Scientist: The target is Exosporium leader peptide: MGVFLDMRTSENSGSVGAPGLPLSESPEPFGVIGLQTQGVINPIITFNGTVGVTGELGDTFVVEIVRGFVYDPFFIIYRAEGTVGQNGGAEFHSFTAQDLTAPPALENVYTSFISGVSTAVRTGPEMFYGIAATN

The starting nanobody, numbered sequentially like the target, is: QVQLVESGGGMVQPGGSLRLSCAASGFTGGFVFESWVRRAPGKGPEWVSTIVVSNDFTSYADSVKGRFTISRDNAKNTLYLQMNSLKPEDTALYYCARSRFFGGGLDFEHWGQGTQVTVSS

Here is the predicted structure of the unmutated complex.
């Protein structure tokens, strides 16, 4: 039975309309959390989040979660590619992720990133959260 | 355009306290890191602390953990750094900085002009 350690949330936008920026092929952050994992060995860390995108049919975008502040491909713990399913309609995409290989630390920091083709726009919402537990 | 103005620097004795302020104007919405960076005499820049404007996430360099507290007053659009238990090695020009991303602590889109903190007897 798991024992709760910490829960942290990051909300960049709670509804459609923000940030309203085109996607970039370079990853841009949309959230950061610092989970207080208390030095536990092999913490169980799970994430949920939602991104909102508007674009043209077939436009691609990528959601990544990185261990740390800085985008570094070595520390990617989650990567998923999505595609826009219709022209001009606002879509949201929800994701579930986990990190079961986090090192023991007092705090494990995670940053979420989005990238994609510049014909698509980040129309919101944008958020993610994480929960850390131990056995 | 974003403008950042620091204030609150001065001279204090070791063990003393100061509170730095950074007034921001021209802010546009979105995901934003706000940070304090310091430059000691003859040294390169050193990241001190970061807060994310949209939530409660904060982070600190090991050298200041437990002594410094970053905070924000969103109504005043003002970033603060409360510095307690000051040491001579905290002597530096303190800058506030702002960016949509955190590129290793030194690659910020906007910088203030800095406020001097001097810790000496």

Colleague: All structures and binding outcomes here are predicted rather than measured.

Scientist: What does G29P+F31I in the binder's CDR1 do?

Colleague: Computed binding goes up sharply. Glycine has no stable contact, whereas proline rests against target P19 and L21. Isoleucine keeps phenylalanine's contacts with target P29, F30 and G31, but gives up V32 and N12, including a backbone hydrogen bond to N12. Binder F33 now reaches target V32, and binder N55 loses a hydrogen bond to target S10. Added nonpolar contact and a stiffer loop may help, though neither substitution can be credited alone. This candidate becomes the working design.

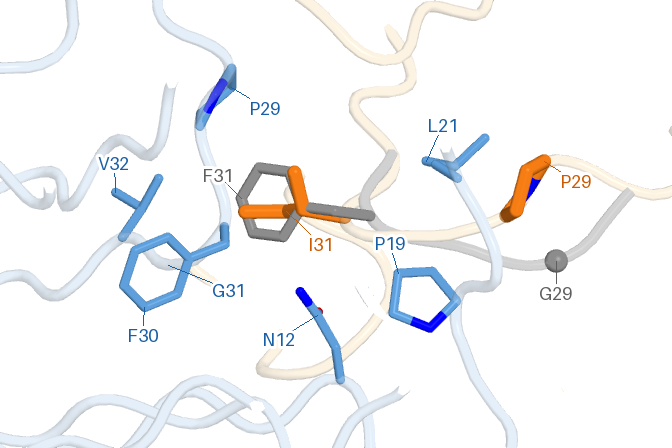
G29P+F31I is shown with old side chains gray, new ones orange, and target residues blue, including P19, L21, P29 and F30. In every panel, a dashed line is a polar contact in that particular model; some don't hold up in repeat predictions, and the text doesn't count them.

Scientist: What about V52I in CDR2?

Colleague: It is predicted to weaken binding greatly. Valine sits against target V32, and with isoleucine the complex cannot be placed reliably. There may be no room for an extra carbon, but that is an inference. Valine stays.

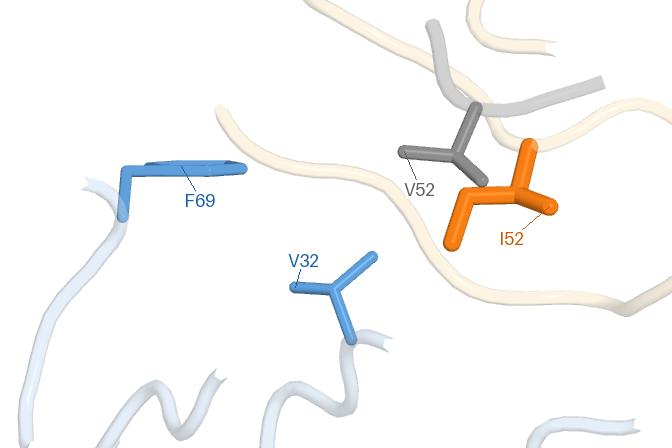
V52I is shown with target V32 and F69.

Scientist: How does F33M in CDR1 fare?

Colleague: Computed binding goes down. Phenylalanine touches target P29, V32 and F69. Methionine misses V32, and binder F101 also loses contact with target E28. A rigid ring probably fills this nonpolar patch better than a flexible chain, and the working design keeps it.

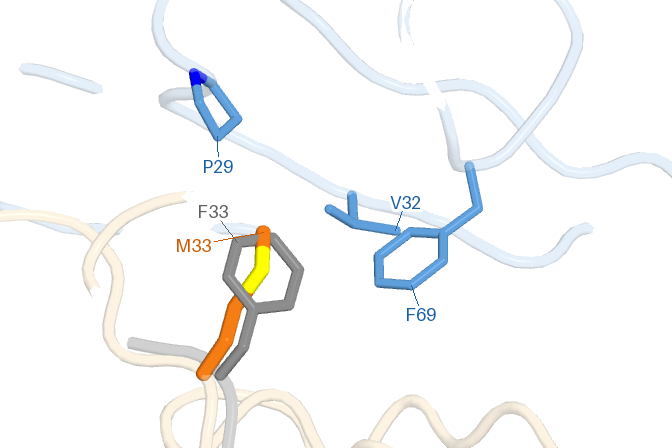
F33M is shown with target P29, V32 and F69.

Scientist: And F101R in CDR3?

Colleague: That substitution is predicted to strengthen binding. Phenylalanine lies against target E28 without offering a partner for its negative charge. Arginine forms a salt bridge with it and also contacts target P29, so the gain plausibly comes from matching the charge while still packing. R101 joins the working design.

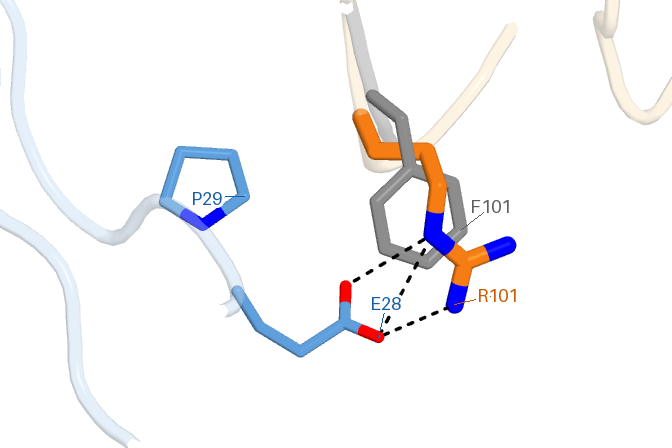
F101R appears beside target E28 and P29.

Scientist: What happens with I31V+S54I, spanning CDR1 and CDR2?

Colleague: Computed binding drops steeply. The shorter valine keeps target F30 but no longer reaches target P29 or G31. At binder position 54, serine only grazes target S10 and E11, while isoleucine sets a nonpolar group against the acidic E11. Either change could be costly, and this candidate does not separate them. Neither is kept.

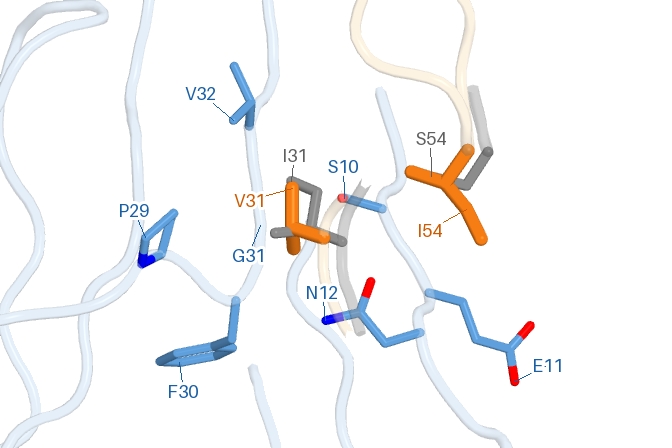
I31V+S54I is shown with target S10 to N12 and P29 to V32.

Scientist: What does F57V in CDR2 give?

Colleague: A large predicted weakening of binding. Phenylalanine spans target V32, I33, G34, F69 and V109. Valine falls short of G34 and V109, and binder T50 loses its contact with target F69. Being hydrophobic seems insufficient without the ring's reach, so F57 remains.

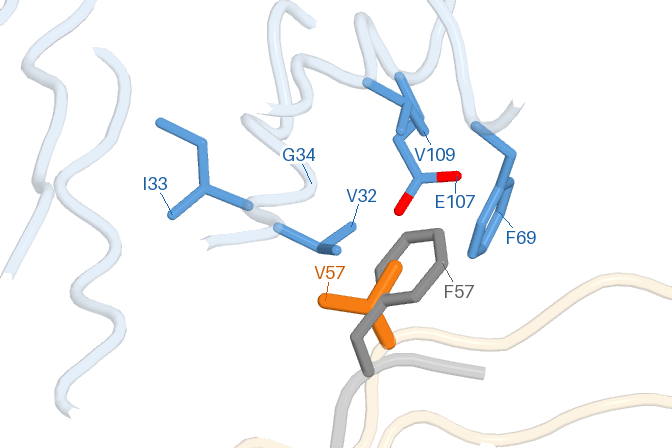
F57V is shown with target V32, I33, G34, F69 and V109.

Scientist: And N55T, in the same loop?

Colleague: Computed binding goes far down. Asparagine hydrogen-bonds to the backbone of target T9 and V32. Threonine loses those bonds and simply rests on target S10, while binder R100 comes away from target L21. The amide probably has a length and geometry that threonine's hydroxyl cannot reproduce. The working design keeps N55.

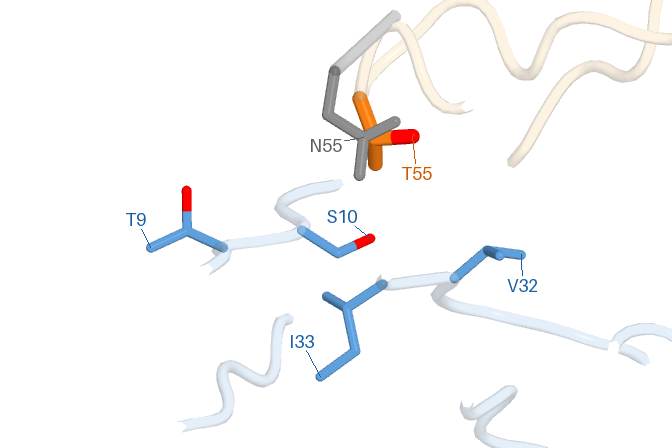
N55T appears with target T9, S10, V32 and I33.

Scientist: How about T50D, also in CDR2?

Colleague: It is predicted to weaken binding. Threonine touches target F69, but aspartate finds no lasting partner, and binder F33 loses target P29 and F69. A carboxylate is likely a poor neighbor for this aromatic surface. T50 stays.

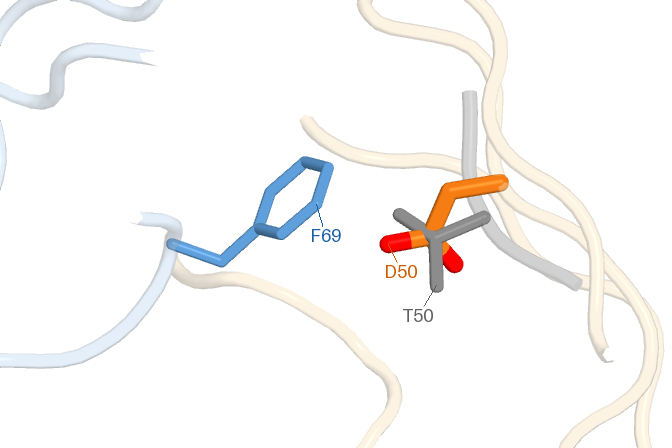
T50D is shown beside target F69.

Scientist: Back in CDR1, what does I31D do?

Colleague: Computed binding falls sharply. Isoleucine covers target P29, F30 and G31, while the aspartate candidate has no dependable bound arrangement from which to read contacts. The cost of burying a charge against that nonpolar stretch is a reasonable guess. Isoleucine is retained.

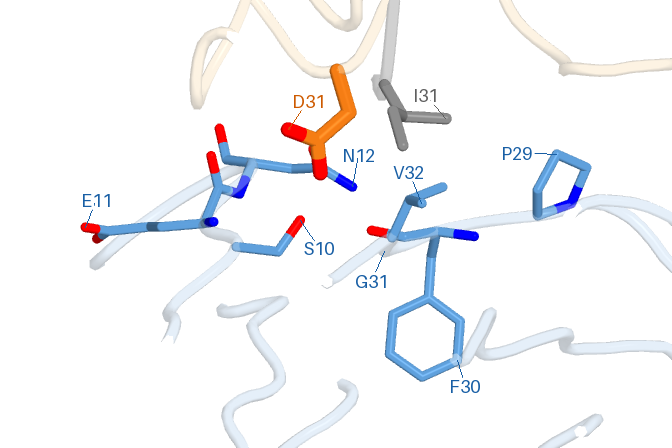
I31D is laid onto the earlier design's pose, with target residues including P29, F30 and G31.

Scientist: And G30L next door?

Colleague: This is predicted to weaken binding severely. Glycine only brushes target N12 and P19, and with leucine the binder's placement is uncertain, so contacts do not explain the result. The loop may need glycine's small size or backbone freedom. G30 stays.

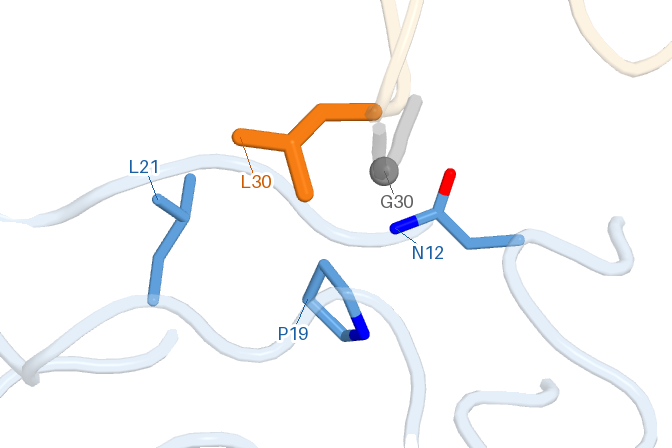
G30L is shown with target N12, P19 and L21.

Scientist: What comes of G104Y in CDR3?

Colleague: Computed binding goes up. Glycine hardly reaches target V70, whereas tyrosine settles against it, probably covering nonpolar surface that was left open. Y104 is carried into the working design.

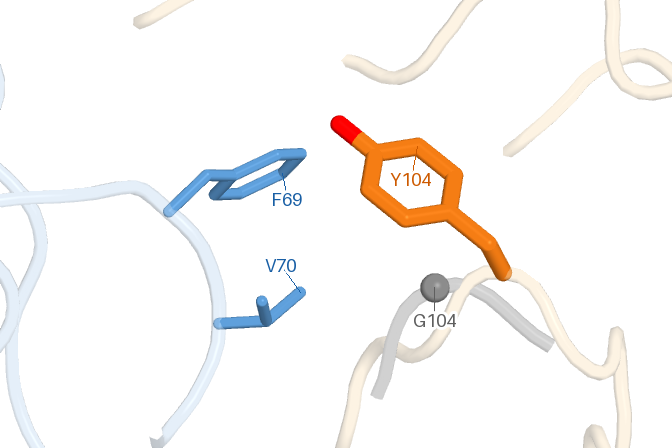
G104Y appears with target F69 and V70.

Scientist: What if that position then takes Y104S?

Colleague: Binding is predicted to weaken. Tyrosine's contact with target V70 disappears, and serine makes no consistent replacement. Both carry a hydroxyl, which suggests that the ring is the useful part. Tyrosine stays.

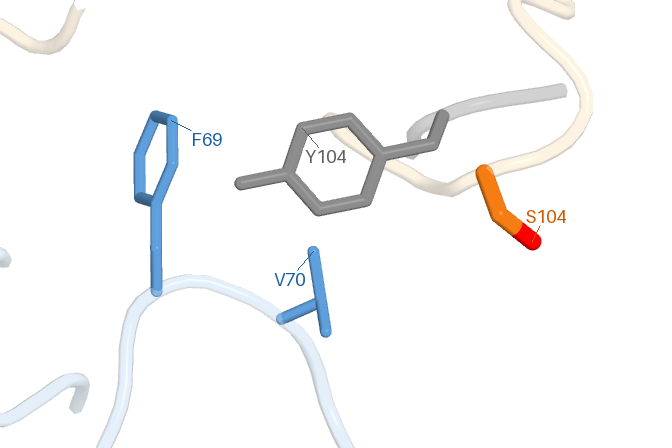
Y104S is shown with target F69 and V70.

Scientist: How does S54N in CDR2 compare?

Colleague: Computed binding is essentially unchanged. Serine skims target S10, E11 and N12, and asparagine makes a hydrogen bond to N12. That bond may only replace one with water, giving little net benefit. The working design keeps serine.

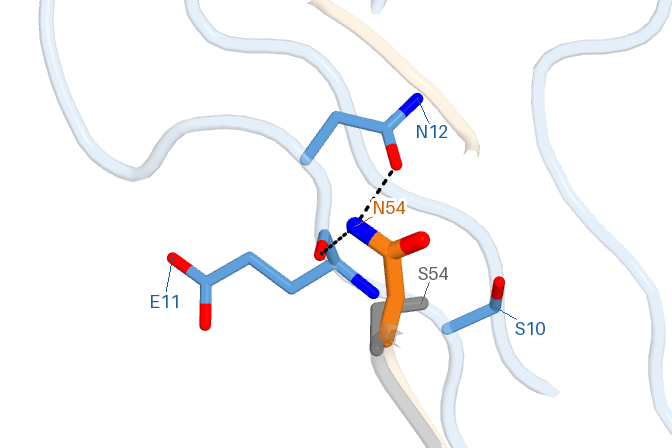
S54N is shown with target S10, E11 and N12.

Scientist: What about T50V+R101H, across CDR2 and CDR3?

Colleague: The pair is predicted to weaken binding. Valine, similar in shape to threonine, preserves the contact with target F69. Histidine still touches target P29 but lacks arginine's salt bridge to target E28. Since histidine is shorter and mostly neutral, that loss is the likelier cause, although it is not isolated here. Neither substitution is adopted.

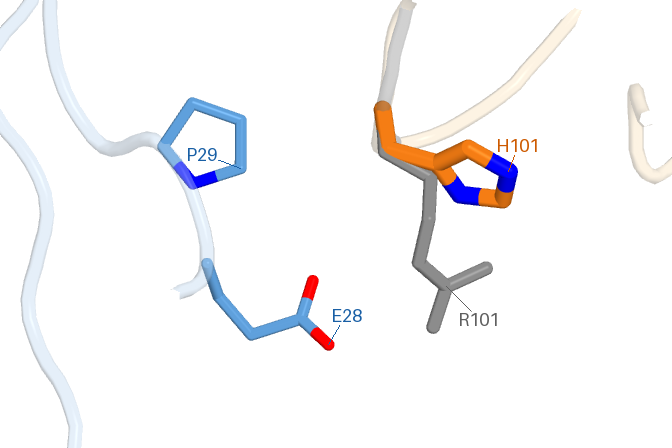
R101H appears beside target E28 and P29.

Scientist: What does F57V do now that the working design has Y104?

Colleague: Computed binding again goes down steeply. Valine holds only target I33 and F69, giving up V32, G34 and V109. Binder T50 also loses target F69, and a new contact between binder I31 and target N12 apparently cannot compensate. F57 is kept.

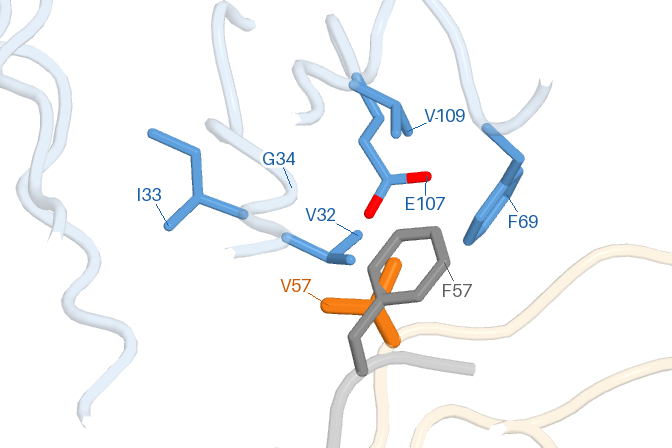
F57V is shown with target V32 to G34, F69, E107 and V109.

Scientist: And R100M in CDR3?

Colleague: Predicted binding stays about level. Arginine and methionine both lie against target L21, suggesting that this contact uses the side chain's long nonpolar portion more than its charge. R100 remains.

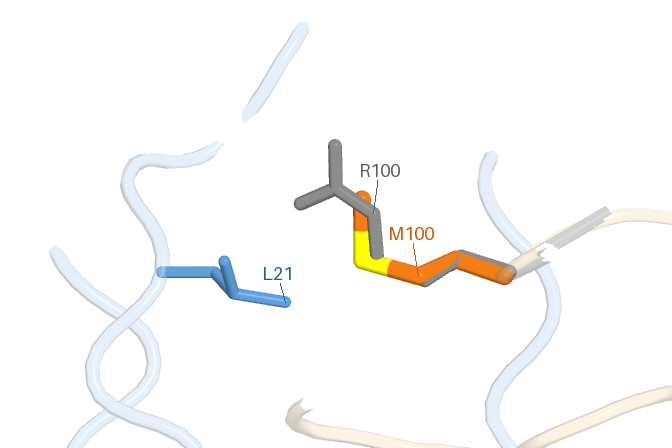
R100M is shown beside target L21.

Scientist: How does F57P+G103S, in CDR2 and CDR3, turn out?

Colleague: It is predicted to weaken binding greatly. Proline retains target V32, I33 and F69 but misses G34 and V109. Serine loses glycine's faint contact with target V70, while binder I31 picks up target N12. The pattern resembles F57V, pointing to the missing ring, but either substitution could also distort its loop. Both are left out.

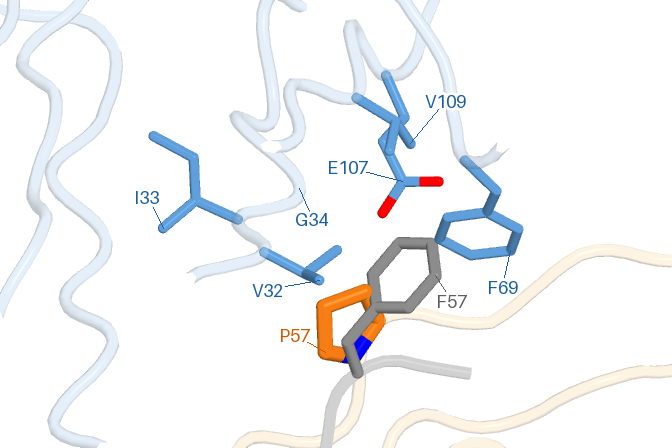
F57P appears with target V32, I33, G34, F69 and V109.

Scientist: What does Y104V in CDR3 do?

Colleague: Computed binding goes down. Valine is nonpolar but only just reaches target V70, where tyrosine makes a steady contact. Together with glycine and serine, this suggests that the position needs reach. Y104 stays.

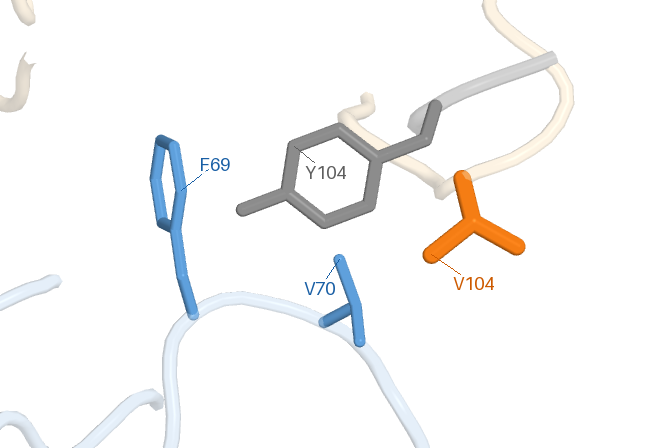
Y104V is shown with target F69 and V70.

Scientist: Which candidate ranks highest overall?

Colleague: The one carrying G29P+F31I+F101R+G104Y. It is predicted to bind far more strongly than the start, with a confidently modelled interface. Its sequence is: QVQLVESGGGMVQPGGSLRLSCAASGFTPGIVFESWVRRAPGKGPEWVSTIVVSNDFTSYADSVKGRFTISRDNAKNTLYLQMNSLKPEDTALYYCARSRRFGYGLDFEHWGQGTQVTVSS

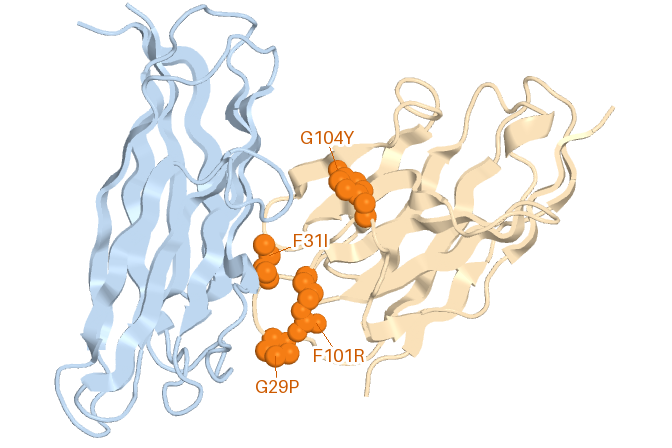
The whole final complex shows the target in pale blue and the binder in pale orange, with side chains that differ from the start as orange spheres.

Scientist: So what does this target want from a binder?

Colleague: The predictions favor closely fitted nonpolar side chains along the target strand from P29 to G34 and on the target loop bearing F69 and V70. On the binder, that means aromatic rings at F33, F57 and Y104, isoleucine at 31 and valine at 52, supported by T50, S59 and F102 against target F69. Binder P29, favored together with I31, extends the interface to target P19 and L21.

The favored polar contacts are specific: an amide at binder 55 for the backbone of target T9 and V32, and arginine at binder 101 for target E28. S54N and R100M are tolerated without gain.

The predictions argue against shrinking binder 57 or 104, replacing the ring at 33 with methionine or the amide at 55 with threonine, enlarging 30 or 52, and placing aspartate at 31 or 50, where the binder faces nonpolar surface.